# Editing a minibinder against the phosphatase NudJ

Target, NudJ from Pseudomonadota: MPLTQEHWQPNVTVATVVAHNQHLLLVEETINGILMLNQPAGHLEPGESLLQAALRETLEETGWKVRLTSLIGSYLWTSATGYTYLRFAFSAEPLTYYPQHPLDVGIVRALWLTPSELQAATAPLRSPLVWQVIADYLSGQQAPLDLVRYVP

Starting minibinder, 85 residues: SLSFEEYIKIMDQYIQKLKKAIKRVKNKSNKRKLKSRLKGLQRFRAEVERKVKAGNMTDAQKAELEQQIVTAFFDSQYLLNRYGQ

In silico complex, binder last:
């Protein structure tokens, strides 16, 4: 039964650029022994707002509690296998680090990198969205968080 | 930094996992999501094999293809975890 007979939906995701002292918070992910660099990111879950998803994914993947500061943008991107991401990216600043917080499966570690260190890193980025979001952030792109409203 | 032969073997493992999950899953909506994923992954697997067999990719094209393959692993694993129960 083909999916095109039903209804198509994008996969709603969030990502967070957590910045402090010109360093960005990245995660090192692994799958099948392959290491990739990503920003804290993940799918929106039932019952949460986009802002709540961004906070949750950042804590789960890095151990950091953060404060969101702006909406960087929204991004529509379709992977080579036809998996379409609708991604909302937020900027944030770190508040509290919980070193004992267990990280999500597949997260090797969280690390702070300058943009130059990230560009020089040998591990590839998880997707083209990672750098696109960072570049937009560094250019000063931002909008108020209340453009992303939760209406219960 | 795997060879493309190794990447294709891993893709085939995800294809088999998806096929098994489709047989097991009773929820119709979840089954349809897994079937759609399987179709997309199978089409991409054929594309990868064709490009590797042609033997004319630049280093930049190879790096891009590797990223696309690893993204497909993450997406397949997510859908298996979410809908494959």
């Amino acid at each position: 039964m083909p999916l095109t007979q039903e209804h198509w939906q994008p996969n709603v995701t969030v990502a967070t650029v957590v910045a402090h002292n010109q360093h960005l918070l990245l995660v090192e992910e692994t799958i099948n022994g392959i290491l990739m660099l990503n920003q804290p990111a993940g799918h929106l879950e039932p019952g949460e707002s986009l802002l709540q998803a961004a906070l949750r994914e950042t804590l789960e993947e890095t151990g950091w509690k953060v404060r969101l500061t702006s909406l960087i943008g929204s991004y529509l991107w379709t992977s080579a296998t036809g998996y379409t991401y609708l991604r909302f990216a937020f900027s944030a600043e770190p508040l509290t680090y919980y070193p004992q917080h267990p990280l999500d499966v597949g997260i090797v570690r969280a690390l702070w990198l300058t943009p130059s260190e990230l560009q020089a890193a040998t591990a590839p980025l998880r997707s083209p969205l990672v750098w696109q979001v960072i570049a937009d952030y560094l250019s000063g792109q931002q909008a108020p968080l209340d453009l992303v409203r939760y209406v219960p | 930094s795997l060879s493309f032969e190794e990447y294709i073997k891993i893709m085939d493992q995800y294809i088999q996992k998806l096929k098994k999950a489709i047989k097991r899953v009773k929820n119709k909506s979840n089954k349809r999501k897994l079937k759609s994923r399987l179709k997309g992954l199978q089409r991409f697997r054929a594309e990868v094999e064709r490009k590797v067999k042609a033997g004319n990719m630049t280093d930049a094209q190879k790096a891009e293809l590797e990223q696309q393959i690893v993204t497909a692993f993450f997406d397949s694993q997510y859908l298996l975890n979410r809908y494959g129960q």

The site on NudJ combines strand residues, including Ile34, Met36, Trp77, Tyr83 and Tyr85, with loops around Asn32, Thr81 and Arg126. Binder helix 3 makes most of the contacts, while helix 1 lies by the Asn32 loop and helix 2 by the Thr81 loop. Every structure and binding effect here is computed, not measured.

Each round edits the reference, the best binder so far, beginning with the starting design.

## Helix 3 and its flanks

Round 1 is Val70Leu, in helix 3, where valine rests against target Ile34 and Met36. The edit yields a binder predicted to grip about as firmly as the reference. Leucine keeps both partners, though binder Phe73 loses touch with target Ile34. This nonpolar patch seems to accept either side chain. Valine stays.

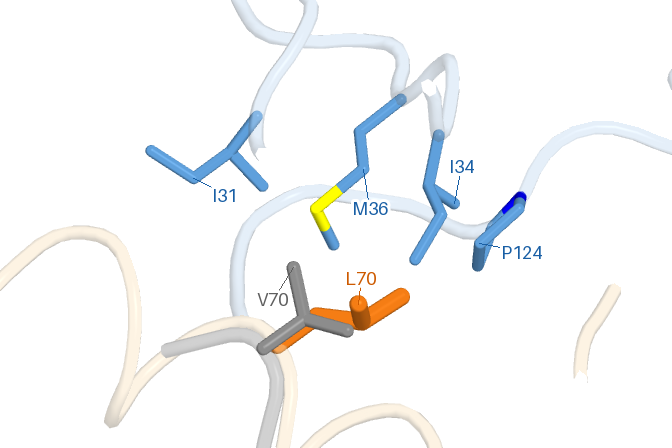
Val70Leu beside target Ile31, Ile34, Met36 and Pro124, with the old side chain gray, the new one orange and target residues blue. These views use one predicted model apiece and draw its polar contacts as dashes; the description keeps to bonds found in a majority of the models.

Round 2 is Asp75Ile. This helix 3 aspartate lies against target Tyr83 and Tyr85 and hydrogen-bonds to the latter. The takeaway: predicted binding deteriorates sharply. The variant cannot be placed reliably on the target, plausibly because isoleucine offers the tyrosine hydroxyl no partner.

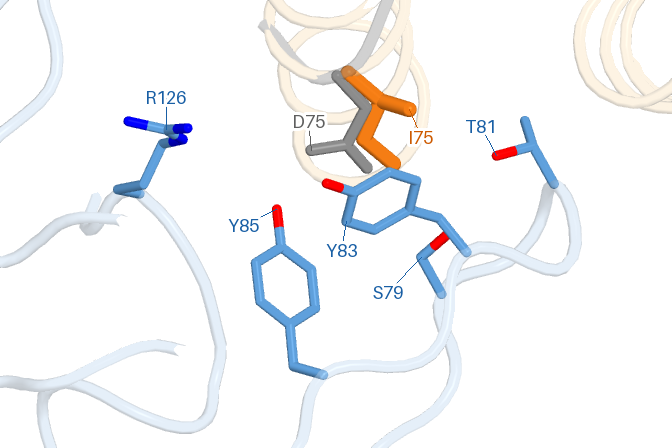
Asp75Ile laid onto the reference pose, near target Tyr83, Tyr85 and Arg126.

Round 3, Ile10Lys, changes a helix 1 residue that touches target Asn32. For this variant, the modelled interface binds much the same. Lysine also meets Asn32, suggesting that this polar contact does not require a hydrophobic residue. The edit is not kept.

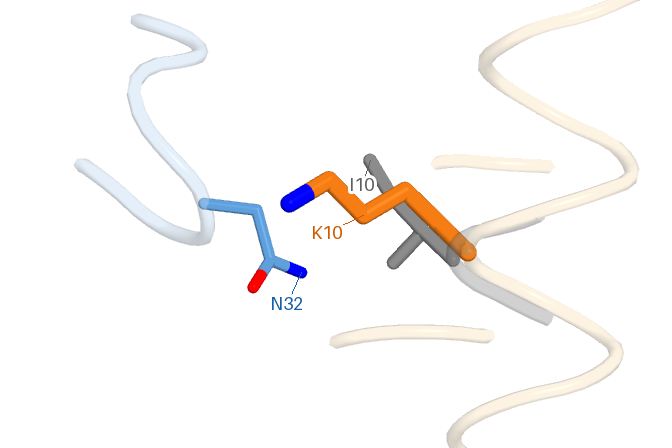
Ile10Lys beside target Asn32.

Round 4, Arg43Pro, replaces a helix 2 arginine with no lasting target contact. The resulting binder is expected to hold about as firmly as the reference. Proline makes no stable contact either, and binder Arg37 stops packing against target Thr81. Proline often distorts helices, but any cost goes unseen here. Arginine stays.

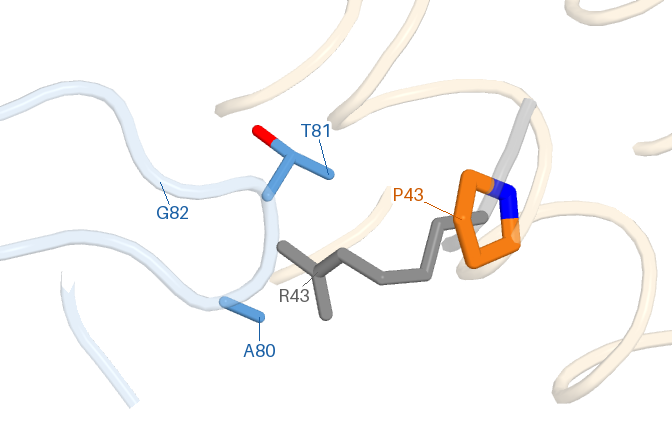
Arg43Pro with target Ala80, Thr81 and Gly82.

Round 5, Asp75Val, again replaces the partner of target Tyr83 and Tyr85. The upshot: computed binding falls steeply. No dependable bound arrangement emerges. Valine's side chain cannot hydrogen-bond, and being smaller than isoleucine apparently does not help.

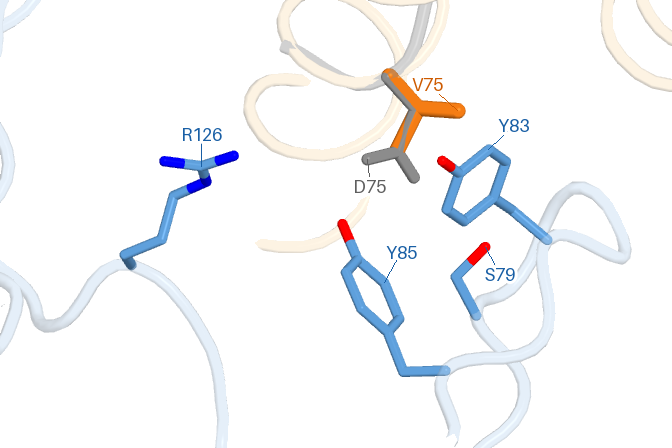
Asp75Val overlaid on the reference pose, with target Ser79, Tyr83, Tyr85 and Arg126.

Round 6, Asp75Asn, turns the carboxylate bonded to target Tyr85 into a neutral amide. This variant's interface is predicted to bind far worse, and its placement is again uncertain. Asparagine has a similar size and can hydrogen-bond, so the site probably needs the carboxylate itself, as a strong acceptor or as a negative charge near target Arg126.

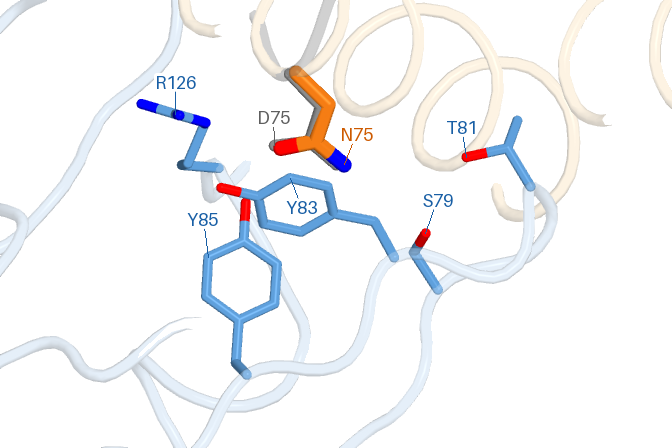
Asp75Asn superposed on the reference pose, near target Tyr83, Tyr85 and Arg126.

## Helix 2 and the N-terminal loop

Round 7 is Ser36Ala, at a helix 2 position without a regular target partner. It yields a binder whose predicted grip roughly matches the reference. Alanine is equally unengaged, which probably explains why the hydroxyl is dispensable. The reference is unchanged.

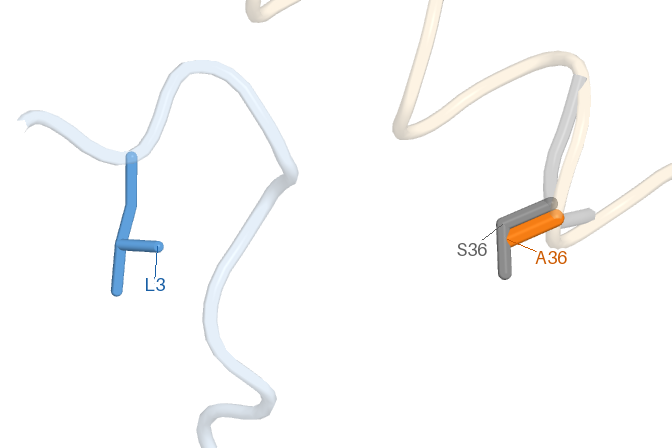
Ser36Ala with target Leu3.

Round 8, Leu2Trp, alters the binder's N-terminal loop, where leucine leans on target Ile34. The takeaway: modelled binding deteriorates. Tryptophan still touches Ile34, so the contacts do not explain the loss.

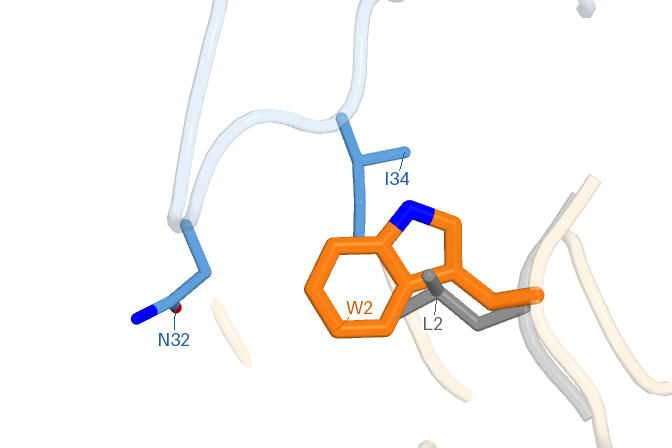
Leu2Trp beside target Asn32 and Ile34.

Round 9 is Phe44Met, in helix 2, where the ring covers target Ala80 and Thr81. For this variant, the interface is predicted to bind worse. Methionine reaches only Thr81, and binder Arg37 loses its packing there, although binder Ser29 gains a hydrogen bond to target Glu6. A flexible chain likely covers this loop less well than a broad ring.

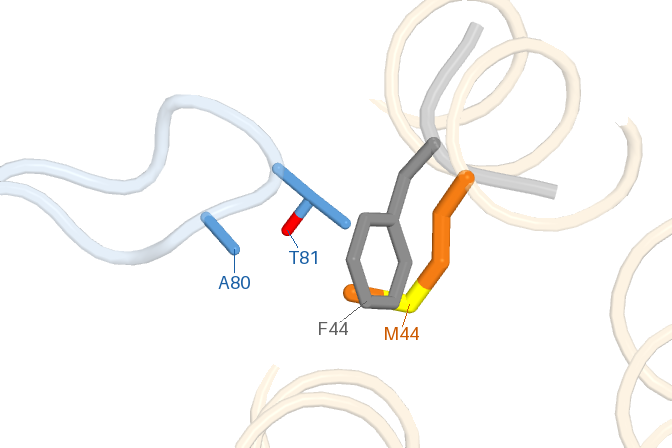
Phe44Met against target Ala80 and Thr81.

## Along the target's Arg126 loop

Round 10 is Phe74Ser. This helix 3 phenylalanine sits among target Glu29, Ile31, Met36 and Arg126. The edit yields a binder predicted to grip more firmly, and it becomes the reference.

Serine keeps only Arg126, now with a hydrogen bond. Binder Gln67 gains contact with target Pro128, and binder Val70 with target Pro124. Meanwhile, target Asn32 loses its packing with binder Ile10 and its hydrogen bond to binder Tyr14, and binder Phe73 leaves target Ile31. A small polar residue may let helix 3 settle closer to the Arg126 loop, outweighing those losses.

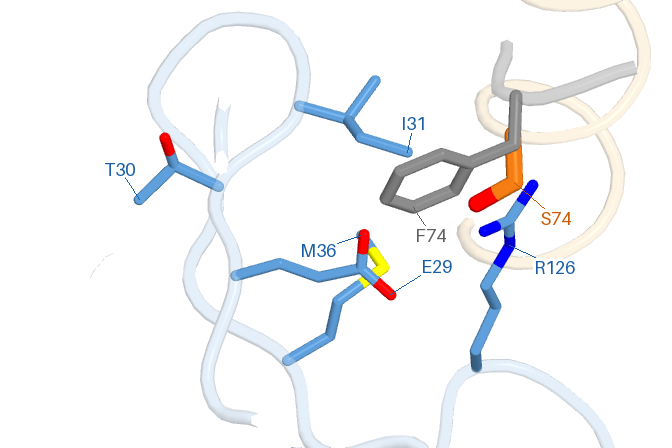
Phe74Ser among target Glu29, Ile31, Met36 and Arg126.

Round 11 is Gln67Asn, also in helix 3. Glutamine hydrogen-bonds to the backbone of target Leu125 and Arg126 and lies against Leu125, Ser127 and Pro128. The upshot: predicted binding weakens. Asparagine only grazes target Pro124 and Leu125, and binder Val70 loses Pro124. Binder Tyr14 regains its bond to target Asn32, and binder Asp75 forms a salt bridge with target Arg126. Neither appears to compensate for an amide that, one methylene shorter, misses the backbone.

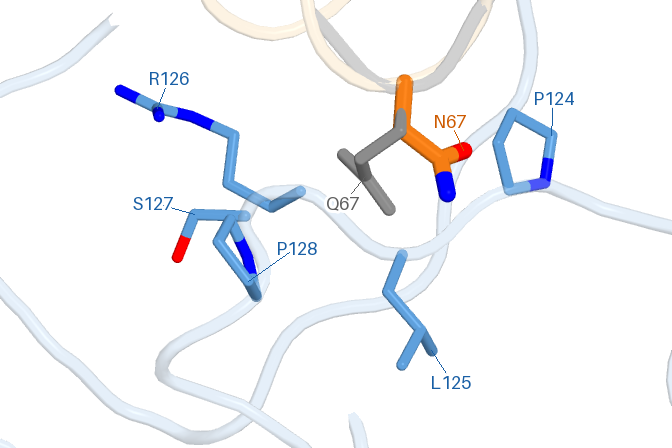
Gln67Asn along target Pro124 through Pro128.

## Around the target's Thr81 and Asn32 loops

Round 12, Arg37Lys, changes a helix 2 residue that both presses against and hydrogen-bonds to target Thr81. This variant's computed interface binds about as well as the reference. Lysine retains the bond without the packing, suggesting that the packing adds little. The edit is not carried forward.

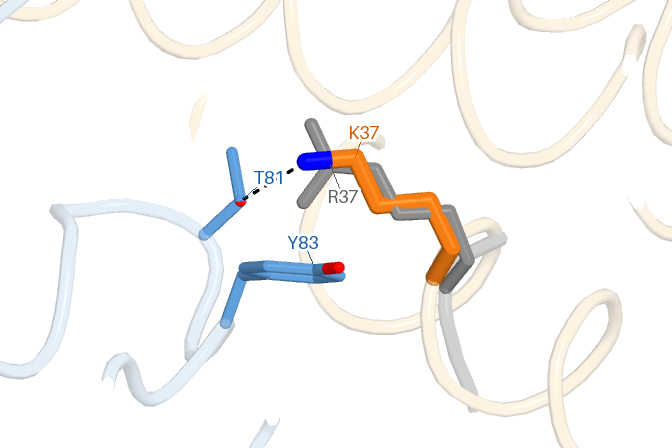
Arg37Lys near target Thr81 and Tyr83.

Round 13, Phe44Asn, replaces the ring over target Ala80 and Thr81. It yields a binder expected to grip far less firmly than the reference. Like methionine, asparagine keeps Thr81 and loses Ala80. Its small, polar side chain may account for the larger drop, though the two edits start from different references.

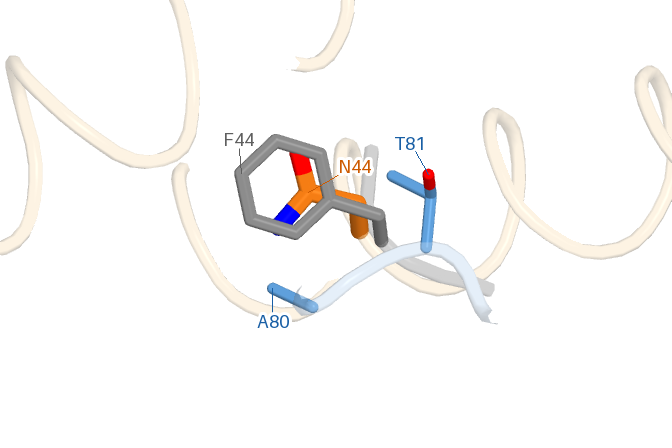
Phe44Asn against target Ala80 and Thr81.

Round 14 is Leu41Ile, in helix 2, where leucine just brushes target Thr81. The takeaway: predicted binding holds steady. Isoleucine's contact is just as light, and binder Tyr14 recovers its hydrogen bond to target Asn32. Branching seems unimportant at so glancing a contact. Leucine stays.

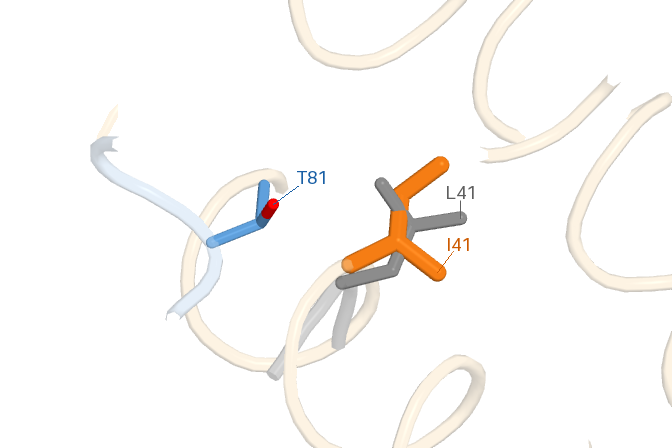
Leu41Ile beside target Thr81.

Round 15, Gln13Asn, shortens a helix 1 residue that skims target Asn32. For this variant, the modelled interface binds much as before. Asparagine has no lasting contact, while binder Ile10 and Tyr14 both rejoin target Asn32. Those contacts appear to carry little weight, and the reference stands.

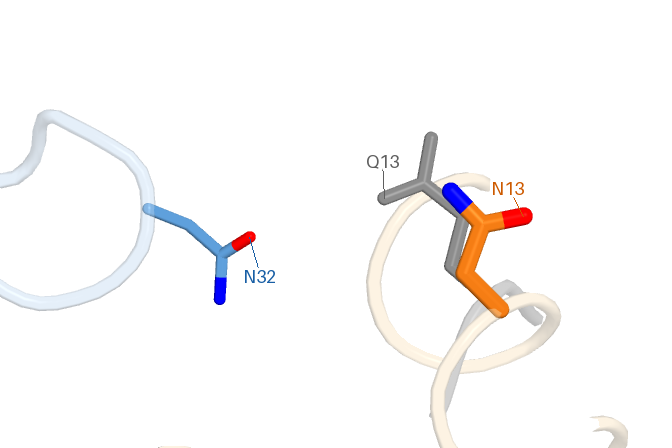
Gln13Asn with target Asn32.

Round 16, Arg37Gln, puts a neutral amide where arginine touches and hydrogen-bonds to target Thr81. It yields a binder predicted to grip more firmly, and the edit is kept. Glutamine preserves the bond, while binder Leu41 now packs against Thr81 and binder Arg32 against target Glu6. Lysine also keeps the bond but brings no gain, so glutamine's shorter reach or lack of charge may be what lets helix 2 sit more snugly.

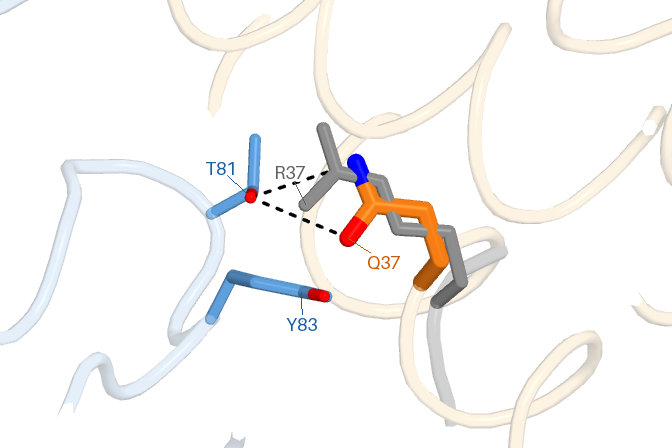
Arg37Gln near target Thr81 and Tyr83.

## The whole interface

The best design carries Phe74Ser and Arg37Gln. Its modelled interface is confident, and it is predicted to bind far better than the start.

Final sequence: SLSFEEYIKIMDQYIQKLKKAIKRVKNKSNKRKLKSQLKGLQRFRAEVERKVKAGNMTDAQKAELEQQIVTAFSDSQYLLNRYGQ

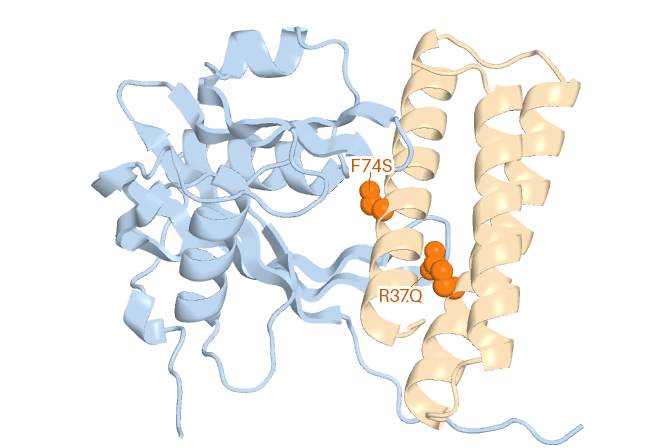
The final complex, with the target pale blue, the binder pale orange and the side chains from Phe74Ser and Arg37Gln as orange spheres.

The predictions favor a binder whose helix 3 offers well-matched polar groups: a carboxylate at position 75 for target Tyr85, glutamine's reach at 67 for the target stretch from Leu125 to Pro128, and a small hydroxyl-bearing residue at 74 for target Arg126. On helix 2, they favor phenylalanine at 44 over target Ala80 and Thr81, and a neutral hydrogen-bonding glutamine at 37. Binder Thr71, Tyr78 and Arg82 also meet target Trp77, His43 and Glu45, respectively, but their importance is untested.

Binder positions 10, 13, 36, 41, 43 and 70 each tolerate the one substitution tried. For predicted binding, the changes to avoid are removing the carboxylate at 75, shortening Gln67, trading the ring at 44 for a flexible or small polar chain, and placing tryptophan at 2.